Interviewer: The target is a bacterial Rrf2 family transcriptional regulator: MLRISDAASIGMHAMIYMAAWPGRLLATAEVAEALHVSEAHLSKVLQRLHRVGLVEAVRGPKGGFRLTVAPEECTLLRVFESIEGPLVESTCLLGLPKCDASDCCFGGVLAQVNRIVHEHLASTRLSDVSRIFGRVTGEKR

The starting antibody Fv, numbered sequentially along each chain, is: VH: EVQLVESGGGLVKPGGSLRLSCAASGYNFGSQLFHWVRQAPGKGLEWIGYINVYSGKTHYNEKFKTRFTISVDKAKNSAYLQMNSLRAEDTAVYYCTRFFYTPDAHFYWGQGTLVTVSS VL: DIQMTQSPSSLSASVGDRVTITCRASEDIDDELAWYQQKPGKVPKLLIYDADELVTGVPSRFSGTGSGTDYTLTISSLQPEDVATYFCQQLGSNTYTFGQGTKLEIK

Backbone model:
């Protein structure tokens, strides 16, 4: 089964949330509440995104984070790979080091799943999905 | 492989100007910042500034803000450091760097380009 | 800019000694600190990031601790190959300033 780390999952969801409010400086506490994650964990993820240049940080009591990228130009794959590195495809559910995919008992289904996930992440931009947080969060009634 | 190659260093007289280039090649997933760092002979590291490739935004060490300008050319996957009003104290090796998380957290460094400011 | 004050500026120690180097930030950097080793004639090598995360391949005698504004690099048992200049760098703002460096020598 594909594994997406907590850091990658939180990072992707944070970027999607922030894409609903382009240009707005968002406090870590606000984003943590919206995503139902701890501020400490989110803060670490946001600093990683800052170091790779996907967000900018502003320190101080009125500080926070905002996107540095246009949501229309940033794919989910770019966010994922900024956190995890390249999407690693496994051809063996058991993780065997020399599993021959041509003789796999799963008939290559892992490779197909990995290709589908990769294609989706590569073709999906932040702007394509950010409206989910705009409606779900209920920021303005 | 990720490679960063600095160029444009050389000898320049005080008061002169010089433009350094940093060409990036290889797989650069995840990194959008070009940093410039320098090291004078026998001295410590000084962070000069960075540019964000996507936004064009720059941030500078206050020490260099009035004389140095960082720019980027996305089509060439290159960053530039324009240095004006050069002084003897600007003699240093100049590096560009980029940060990646793969395979582990890492700042990639070029080999540097030497700038000598002397009459 | 966040100022990074590194101490001591130089240090002599014997092989096998426990060595500590400190960095203090002018404001809270929330563990966003890196430690580098630079040997003569070489580019800097990252040892530790996020204050306490050891880079793969760096010997386990190196460790980082600290929080807020105060951070420490420790070498638990100094080896001859650890002769170098060590730098801290803050990573927690839009400026990425270095400490002034600590030159480590063997007695």
């Amino acid at each position: 089964m594909l594994r997406i780390s907590d850091a990658a999952s939180i990072g992707m969801h944070a970027m999607i949330y922030m894409a609903a409010w382009p240009g707005r400086l968002l406090a870590t506490a606000e984003v943590a509440e919206a995503l139902h994650v701890s501020e400490a964990h989110l803060s670490k993820v946001l600093q990683r995104l800052h170091r790779v240049g996907l967000v900018e940080a502003v320190r101080g009591p009125k500080g926070g984070f905002r996107l540095t990228v246009a949501p229309e130009e940033c794919t989910l794959l770019r966010v994922f790979e900024s956190i995890e590195g390249p999407l690693v495809e496994s051809t063996c559910l058991l993780g065997l080091p020399k599993c021959d995919a041509s003789d796999c008992c799963f008939g290559g289904v892992l490779a197909q799943v990995n290709r589908i996930v990769h294609e989706h992440l590569a073709s999906t931009r932040l702007s394509d999905v950010s409206r989910i947080f705009g409606r779900v969060t209920g920021e303005k009634r | 492989e990720v490679q960063l190659v600095e160029s444009g260093g050389g000898l320049v007289k005080p008061g002169g100007s010089l433009r350094l280039s940093c060409a990036a090649s290889g797989y650069n997933f995840g990194s959008q910042l070009f940093h410039w760092v320098r090291q004078a002979p026998g001295k410590g590291l000084e962070w000069i500034g960075y540019i964000n490739v996507y936004s064009g935004k720059t941030h500078y060490n206050e020490k260099f803000k009035t004389r140095f300008t960082i720019s980027v050319d996305k089509a060439k996957n290159s960053a530039y450091l324009q240095m004006n009003s050069l002084r003897a104290e600007d003699t240093a090796v100049y590096y560009c760097t980029r940060f990646f998380y793969t395979p582990d957290a890492h700042f990639y460094w070029g080999q540097g380009t030497l700038v000598t400011v002397s009459s | 800019d966040i100022q990074m004050t590194q101490s001591p500026s130089s240090l002599s120690a014997s092989v096998g000694d426990r060595v500590t180097i400190t960095c203090r930030a002018s404001e809270d950097i929330d563990d966003e600190l890196a430690w580098y080793q630079q040997k003569p004639g070489k580019v800097p090598k990252l040892l530790i990031y996020d204050a306490d995360e050891l880079v793969t391949g760096v010997p386990s005698r190196f460790s980082g601790t600290g929080s807020g504004t105060d951070y420490t690099l420790t070498i638990s048992s100094l080896q001859p190959e650890d002769v170098a200049t060590y730098f801290c760098q803050q990573l927690g703002s839009n400026t990425y300033t270095f400490g002034q460096g600590t030159k480590l020598e063997i007695k």

Designer: All structures and binding changes here are computational predictions, not observations.

Interviewer: What does the first round, light-chain E32→H/S93→Q, do?

Designer: Predicted binding is essentially unchanged, so the start remains the reference. In CDR-L1, histidine keeps the glutamate's packing against target Q47 and trades its salt bridge to target R51 for a hydrogen bond. Position 93 only grazes the target either way. New heavy-chain contacts, including Y101 against target I83, may offset the lost charge pair.

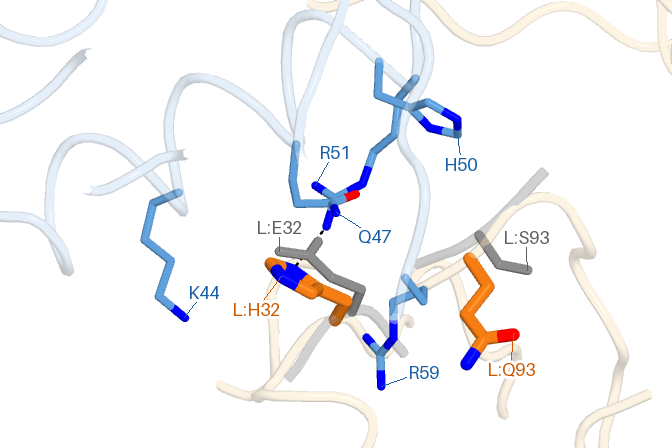
Light-chain E32→H/S93→Q near target Q47, H50, R51 and R59, with old side chains gray, new ones orange and target residues blue. The close-ups each come from a single predicted structure, whose polar contacts are dashed; the discussion ignores those that don't recur across predictions.

Interviewer: And light-chain E32→W?

Designer: It ranks lower and is dropped. The variant cannot be placed reliably on the target, so its contacts are unknown. Tryptophan cannot reproduce the salt bridge to target R51, but neither did histidine, so bulk may be the greater problem.

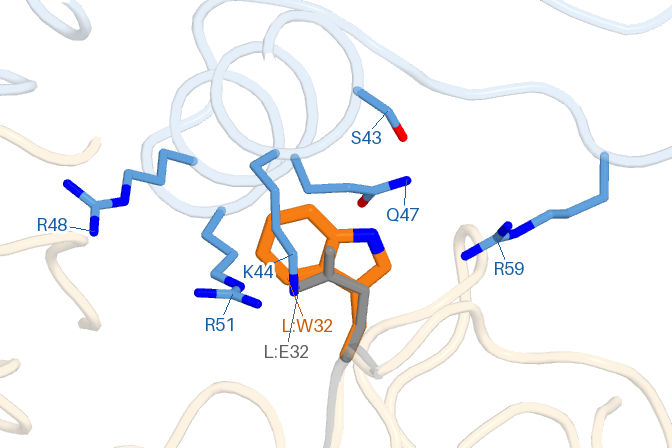
Light-chain E32→W laid onto the earlier design's pose, near target K44, Q47, R48 and R51.

Interviewer: How does light-chain L91→E fare?

Designer: It ranks level with the reference, which stays. This CDR-L3 leucine rests against target R51, whereas glutamate forms a salt bridge with it. That arginine already pairs with light-chain E32 and D50, so another acid may only make up for the lost packing.

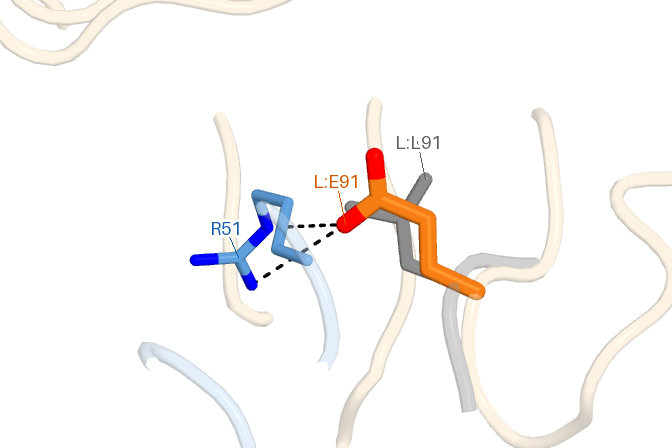
Light-chain L91→E beside target R51.

Interviewer: What about heavy-chain S55→N with light-chain D30→N?

Designer: The pair is predicted to improve binding and becomes the reference. Both sit at the rim, heavy-chain 55 brushing target T68 and light-chain 30 brushing target S43, before and after. Elsewhere, heavy-chain Y54 gains packing on target L54 and light-chain D50 a salt bridge to target R48, while heavy-chain Q32 loses its packing on target G53. The benefit may be indirect, and neither mutation can be credited alone.

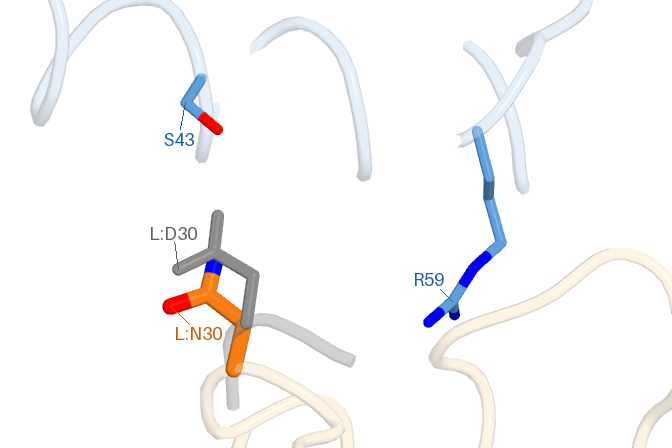
Light-chain D30→N near target S43 and R59.

Interviewer: What happens with heavy-chain Y50→L and light-chain N94→R?

Designer: They are expected to reduce affinity sharply, and neither is kept. In CDR-L3, N94 was hydrogen-bonded to target H50; arginine bonds to the backbone of target A57 instead. Heavy-chain 50 loses its faint touch on that histidine, and light-chain E27 loses a salt bridge to target R59. A positive charge near that arginine could be unwelcome, though the tyrosine's removal may matter too.

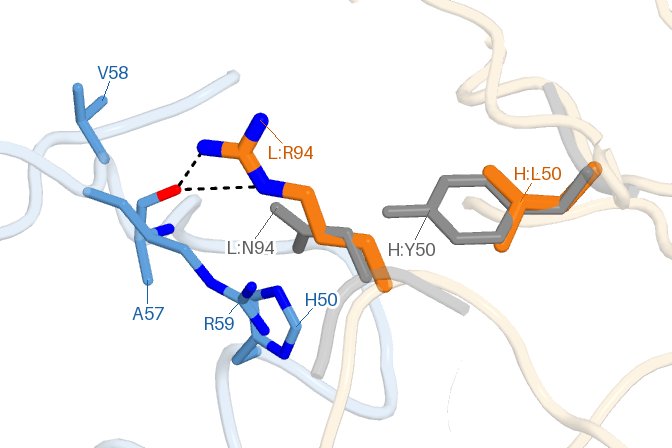
Light-chain N94→R and heavy-chain Y50→L near target H50, A57 and R59.

Interviewer: And heavy-chain N55→Y/T102→H?

Designer: This variant ranks lower, so the reference holds. Both original residues made only glancing contact. In CDR-H2, Y55 now hydrogen-bonds to the target backbone from T68 to A70, and in CDR-H3, H102 lies against target E84 and G85, bonding to the backbone of E84. Heavy-chain Y54 gains packing on target R78 but loses it on L54 and T68. The new tyrosine may displace its neighbor, but the contacts do not clearly explain the decline.

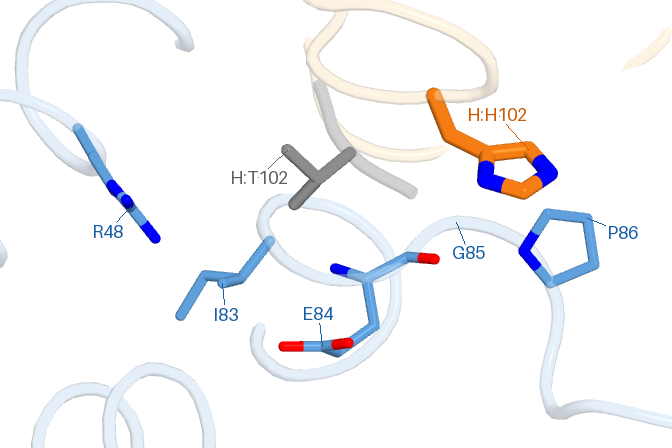
Heavy-chain T102→H near target E84, G85 and P86.

Interviewer: What comes of heavy-chain Y27→G/G30→S, in CDR-H1?

Designer: It is predicted to impair binding and is set aside. Y27 was hydrogen-bonded to target E81, and G30 lay close to target V52, R78 and S82; neither replacement keeps a stable contact. Heavy-chain F29 also comes off target P86. Removing a ring and moving a flexible glycine could both unsettle the loop.

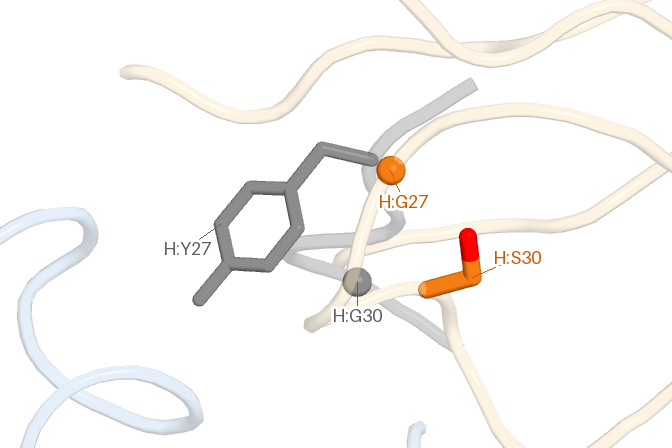
Heavy-chain Y27→G/G30→S, with the old binder laid onto the new pose and no target residue close enough to draw.

Interviewer: How about heavy-chain L33→N?

Designer: Expected affinity hardly moves, and the leucine stays. It packs against target R51 and G53, while asparagine hydrogen-bonds to the backbone of R51. Heavy-chain Y27 loses its bond to target E81, and light-chain D50 its bridge to target R48, at no evident cost. The position seems to accept either packing or a polar contact.

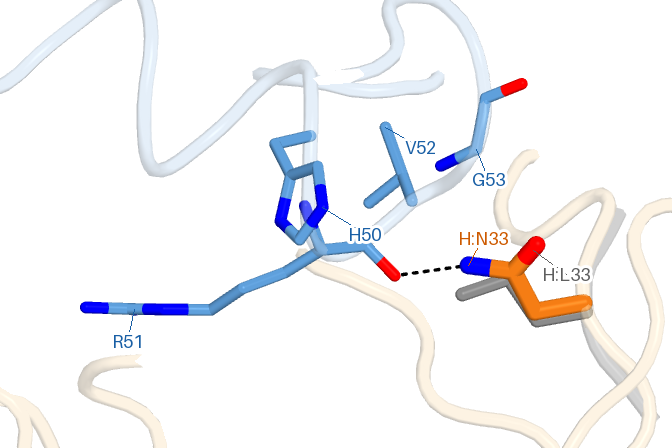
Heavy-chain L33→N near target R51, V52 and G53.

Interviewer: What does heavy-chain F29→K/Q32→L bring?

Designer: It is expected to enhance affinity, and both mutations enter the reference. Position 32 keeps its backbone-to-backbone hydrogen bond with target V52, and leucine adds packing on target G53 and L54, a nonpolar patch that plausibly suits it better than glutamine. Lysine gives up the phenylalanine's packing on target E81 and P86 and only skims R78, E81 and S82. Heavy-chain Y54 leaves target L54 and gains hydrogen bonds to E73 and the A70 backbone. Either mutation could contribute.

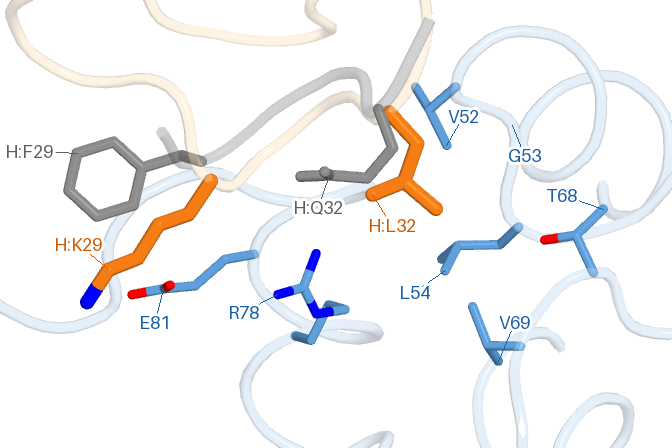
Heavy-chain F29→K/Q32→L near target V52, G53, L54, R78 and E81.

Interviewer: And heavy-chain F99→L?

Designer: This is predicted to boost binding, giving a new reference. Both side chains lean on target R51, but the rest of CDR-H3 engages more closely. Heavy-chain Y101 gains a backbone hydrogen bond with target G85, while P103 bonds through its backbone to target R48 and packs on E84. The smaller leucine probably lets the loop settle against the target.

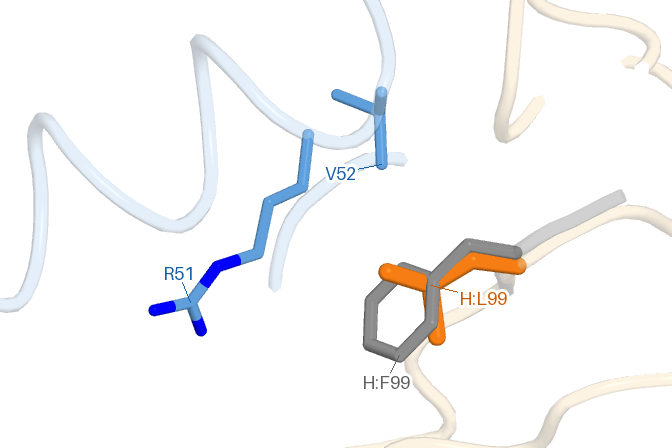
Heavy-chain F99→L beside target R51 and V52.

Interviewer: What about heavy-chain N55→Y together with light-chain L91→H?

Designer: They rank far lower and are discarded. N55 had been skirting target T68 and L91 packing on target R51, but the variant has no trustworthy binding arrangement to compare. Histidine may fit poorly beside the arginine, where leucine and glutamate both served. However, Y55 also appeared in an earlier lower-ranked pair, so the cause is unresolved.

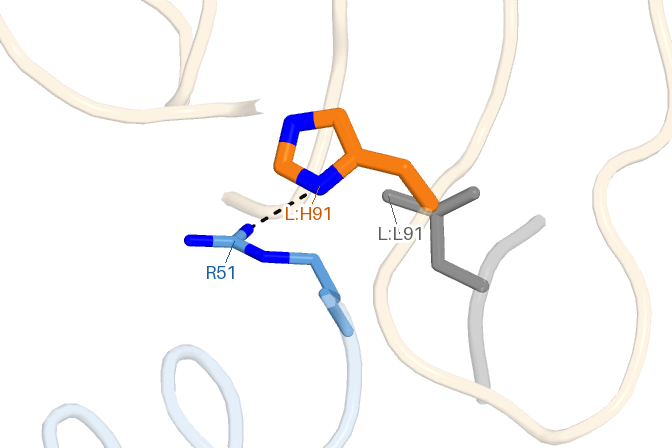
Light-chain L91→H beside target R51.

Interviewer: What is the effect of light-chain Y49→R?

Designer: It is predicted to diminish binding, so the tyrosine stays. This framework residue lightly touches target R48, and arginine puts a like charge beside it. Heavy-chain P103 loses its hold on target R48 and E84. Repulsion may be disturbing CDR-H3, and new light-chain contacts with target K44 apparently do not compensate.

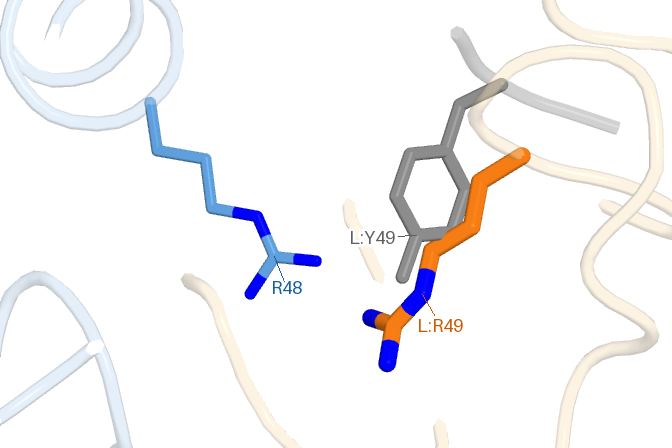
Light-chain Y49→R beside target R48.

Interviewer: And heavy-chain K29→Y/S31→L?

Designer: Predicted binding is severely impaired, and the reference is unchanged. In the reference, K29 bonds through its backbone to target R78; tyrosine lies on target G85 and P86 instead, and heavy-chain Y27 loses its packing on P86. Position 31 rests on target V52 either way. At target R51, heavy-chain L99 loses its packing and Y101 swaps its hydrogen bond for packing. Extra bulk in CDR-H1 may be shifting CDR-H3, though the two mutations cannot be separated.

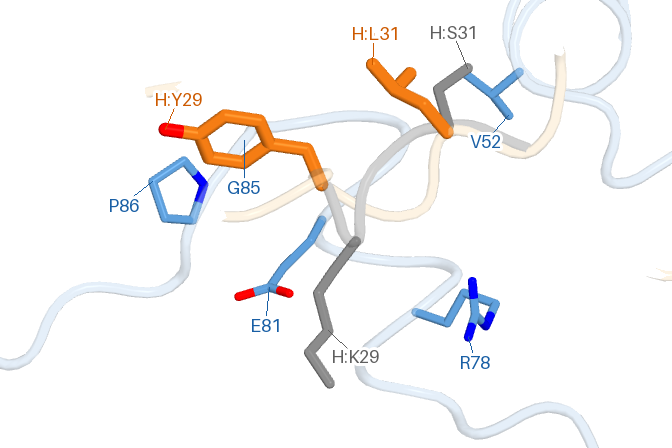
Heavy-chain K29→Y/S31→L near target V52, R78, G85 and P86.

Interviewer: How does light-chain Y49→G/D52→E do?

Designer: It ranks lower and is not carried forward. Glycine loses the slight contact with target R48, and position 52 has no lasting contact with either acid. Heavy-chain Y27, L33 and Y54 lose packing on target P86, V52 and E73, respectively. Since arginine at 49 also ranked lower, the tyrosine may support the neighboring loops, although D52→E could share the blame.

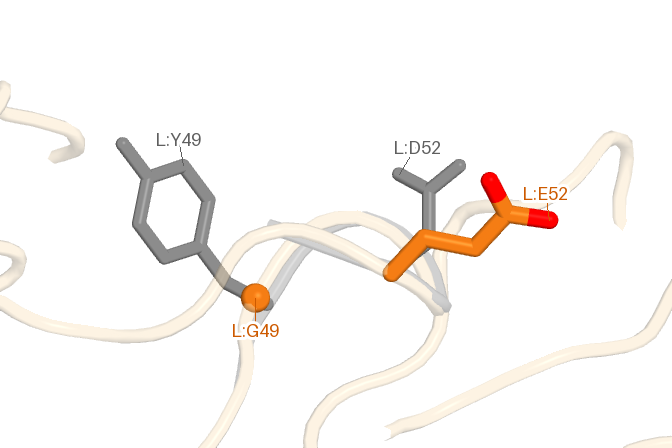
Light-chain Y49→G/D52→E, with the old binder laid onto the new pose and no target residue near enough to draw.

Interviewer: Which design is best overall?

Designer: The one with heavy-chain F29→K/Q32→L/S55→N/F99→L and light-chain D30→N. It ranks far higher than the start, and its interface is predicted with confidence: VH: EVQLVESGGGLVKPGGSLRLSCAASGYNKGSLLFHWVRQAPGKGLEWIGYINVYNGKTHYNEKFKTRFTISVDKAKNSAYLQMNSLRAEDTAVYYCTRLFYTPDAHFYWGQGTLVTVSS VL: DIQMTQSPSSLSASVGDRVTITCRASEDINDELAWYQQKPGKVPKLLIYDADELVTGVPSRFSGTGSGTDYTLTISSLQPEDVATYFCQQLGSNTYTFGQGTKLEIK

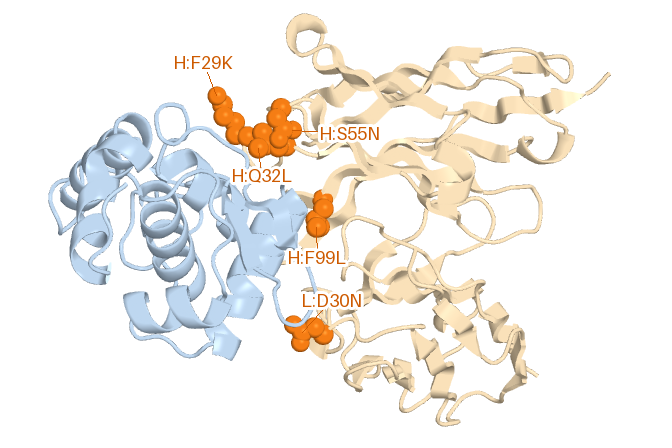
The whole final complex, with the target pale blue, the binder pale orange and side chains that differ from the start as orange spheres.

Interviewer: What does this target want from a binder?

Designer: The predictions favor surrounding target R51 with acids at light-chain 32 and 50, leucines at light-chain 91 and heavy-chain 99, and a hydrogen bond from heavy-chain Y101. There is some latitude, as histidine at light-chain 32 and glutamate at 91 appear tolerated. The target's V52 to L54 stretch suits leucine at heavy-chain 32, with leucine or asparagine at 33 and a backbone-bonding asparagine at 52.

Around that core, the best design uses heavy-chain Y27 against target E81 and P86, Y54 along target T68 to E73, and P103 at target R48 and E84. Heavy-chain K57 and light-chain E53 pair with target E56 and K44, and light-chain N94 bonds to target H50.

The predictions disfavor tryptophan at light-chain 32, replacing light-chain Y49 and placing arginine near the target's own arginines. Less certainly, since those mutations came in pairs, they disfavor removing heavy-chain Y27 or Y50, histidine at light-chain 91, and bulky residues at heavy-chain 29, 31, 55 and 102. Overall, they favor side chains that let the loops settle over larger ones that merely add contacts of their own.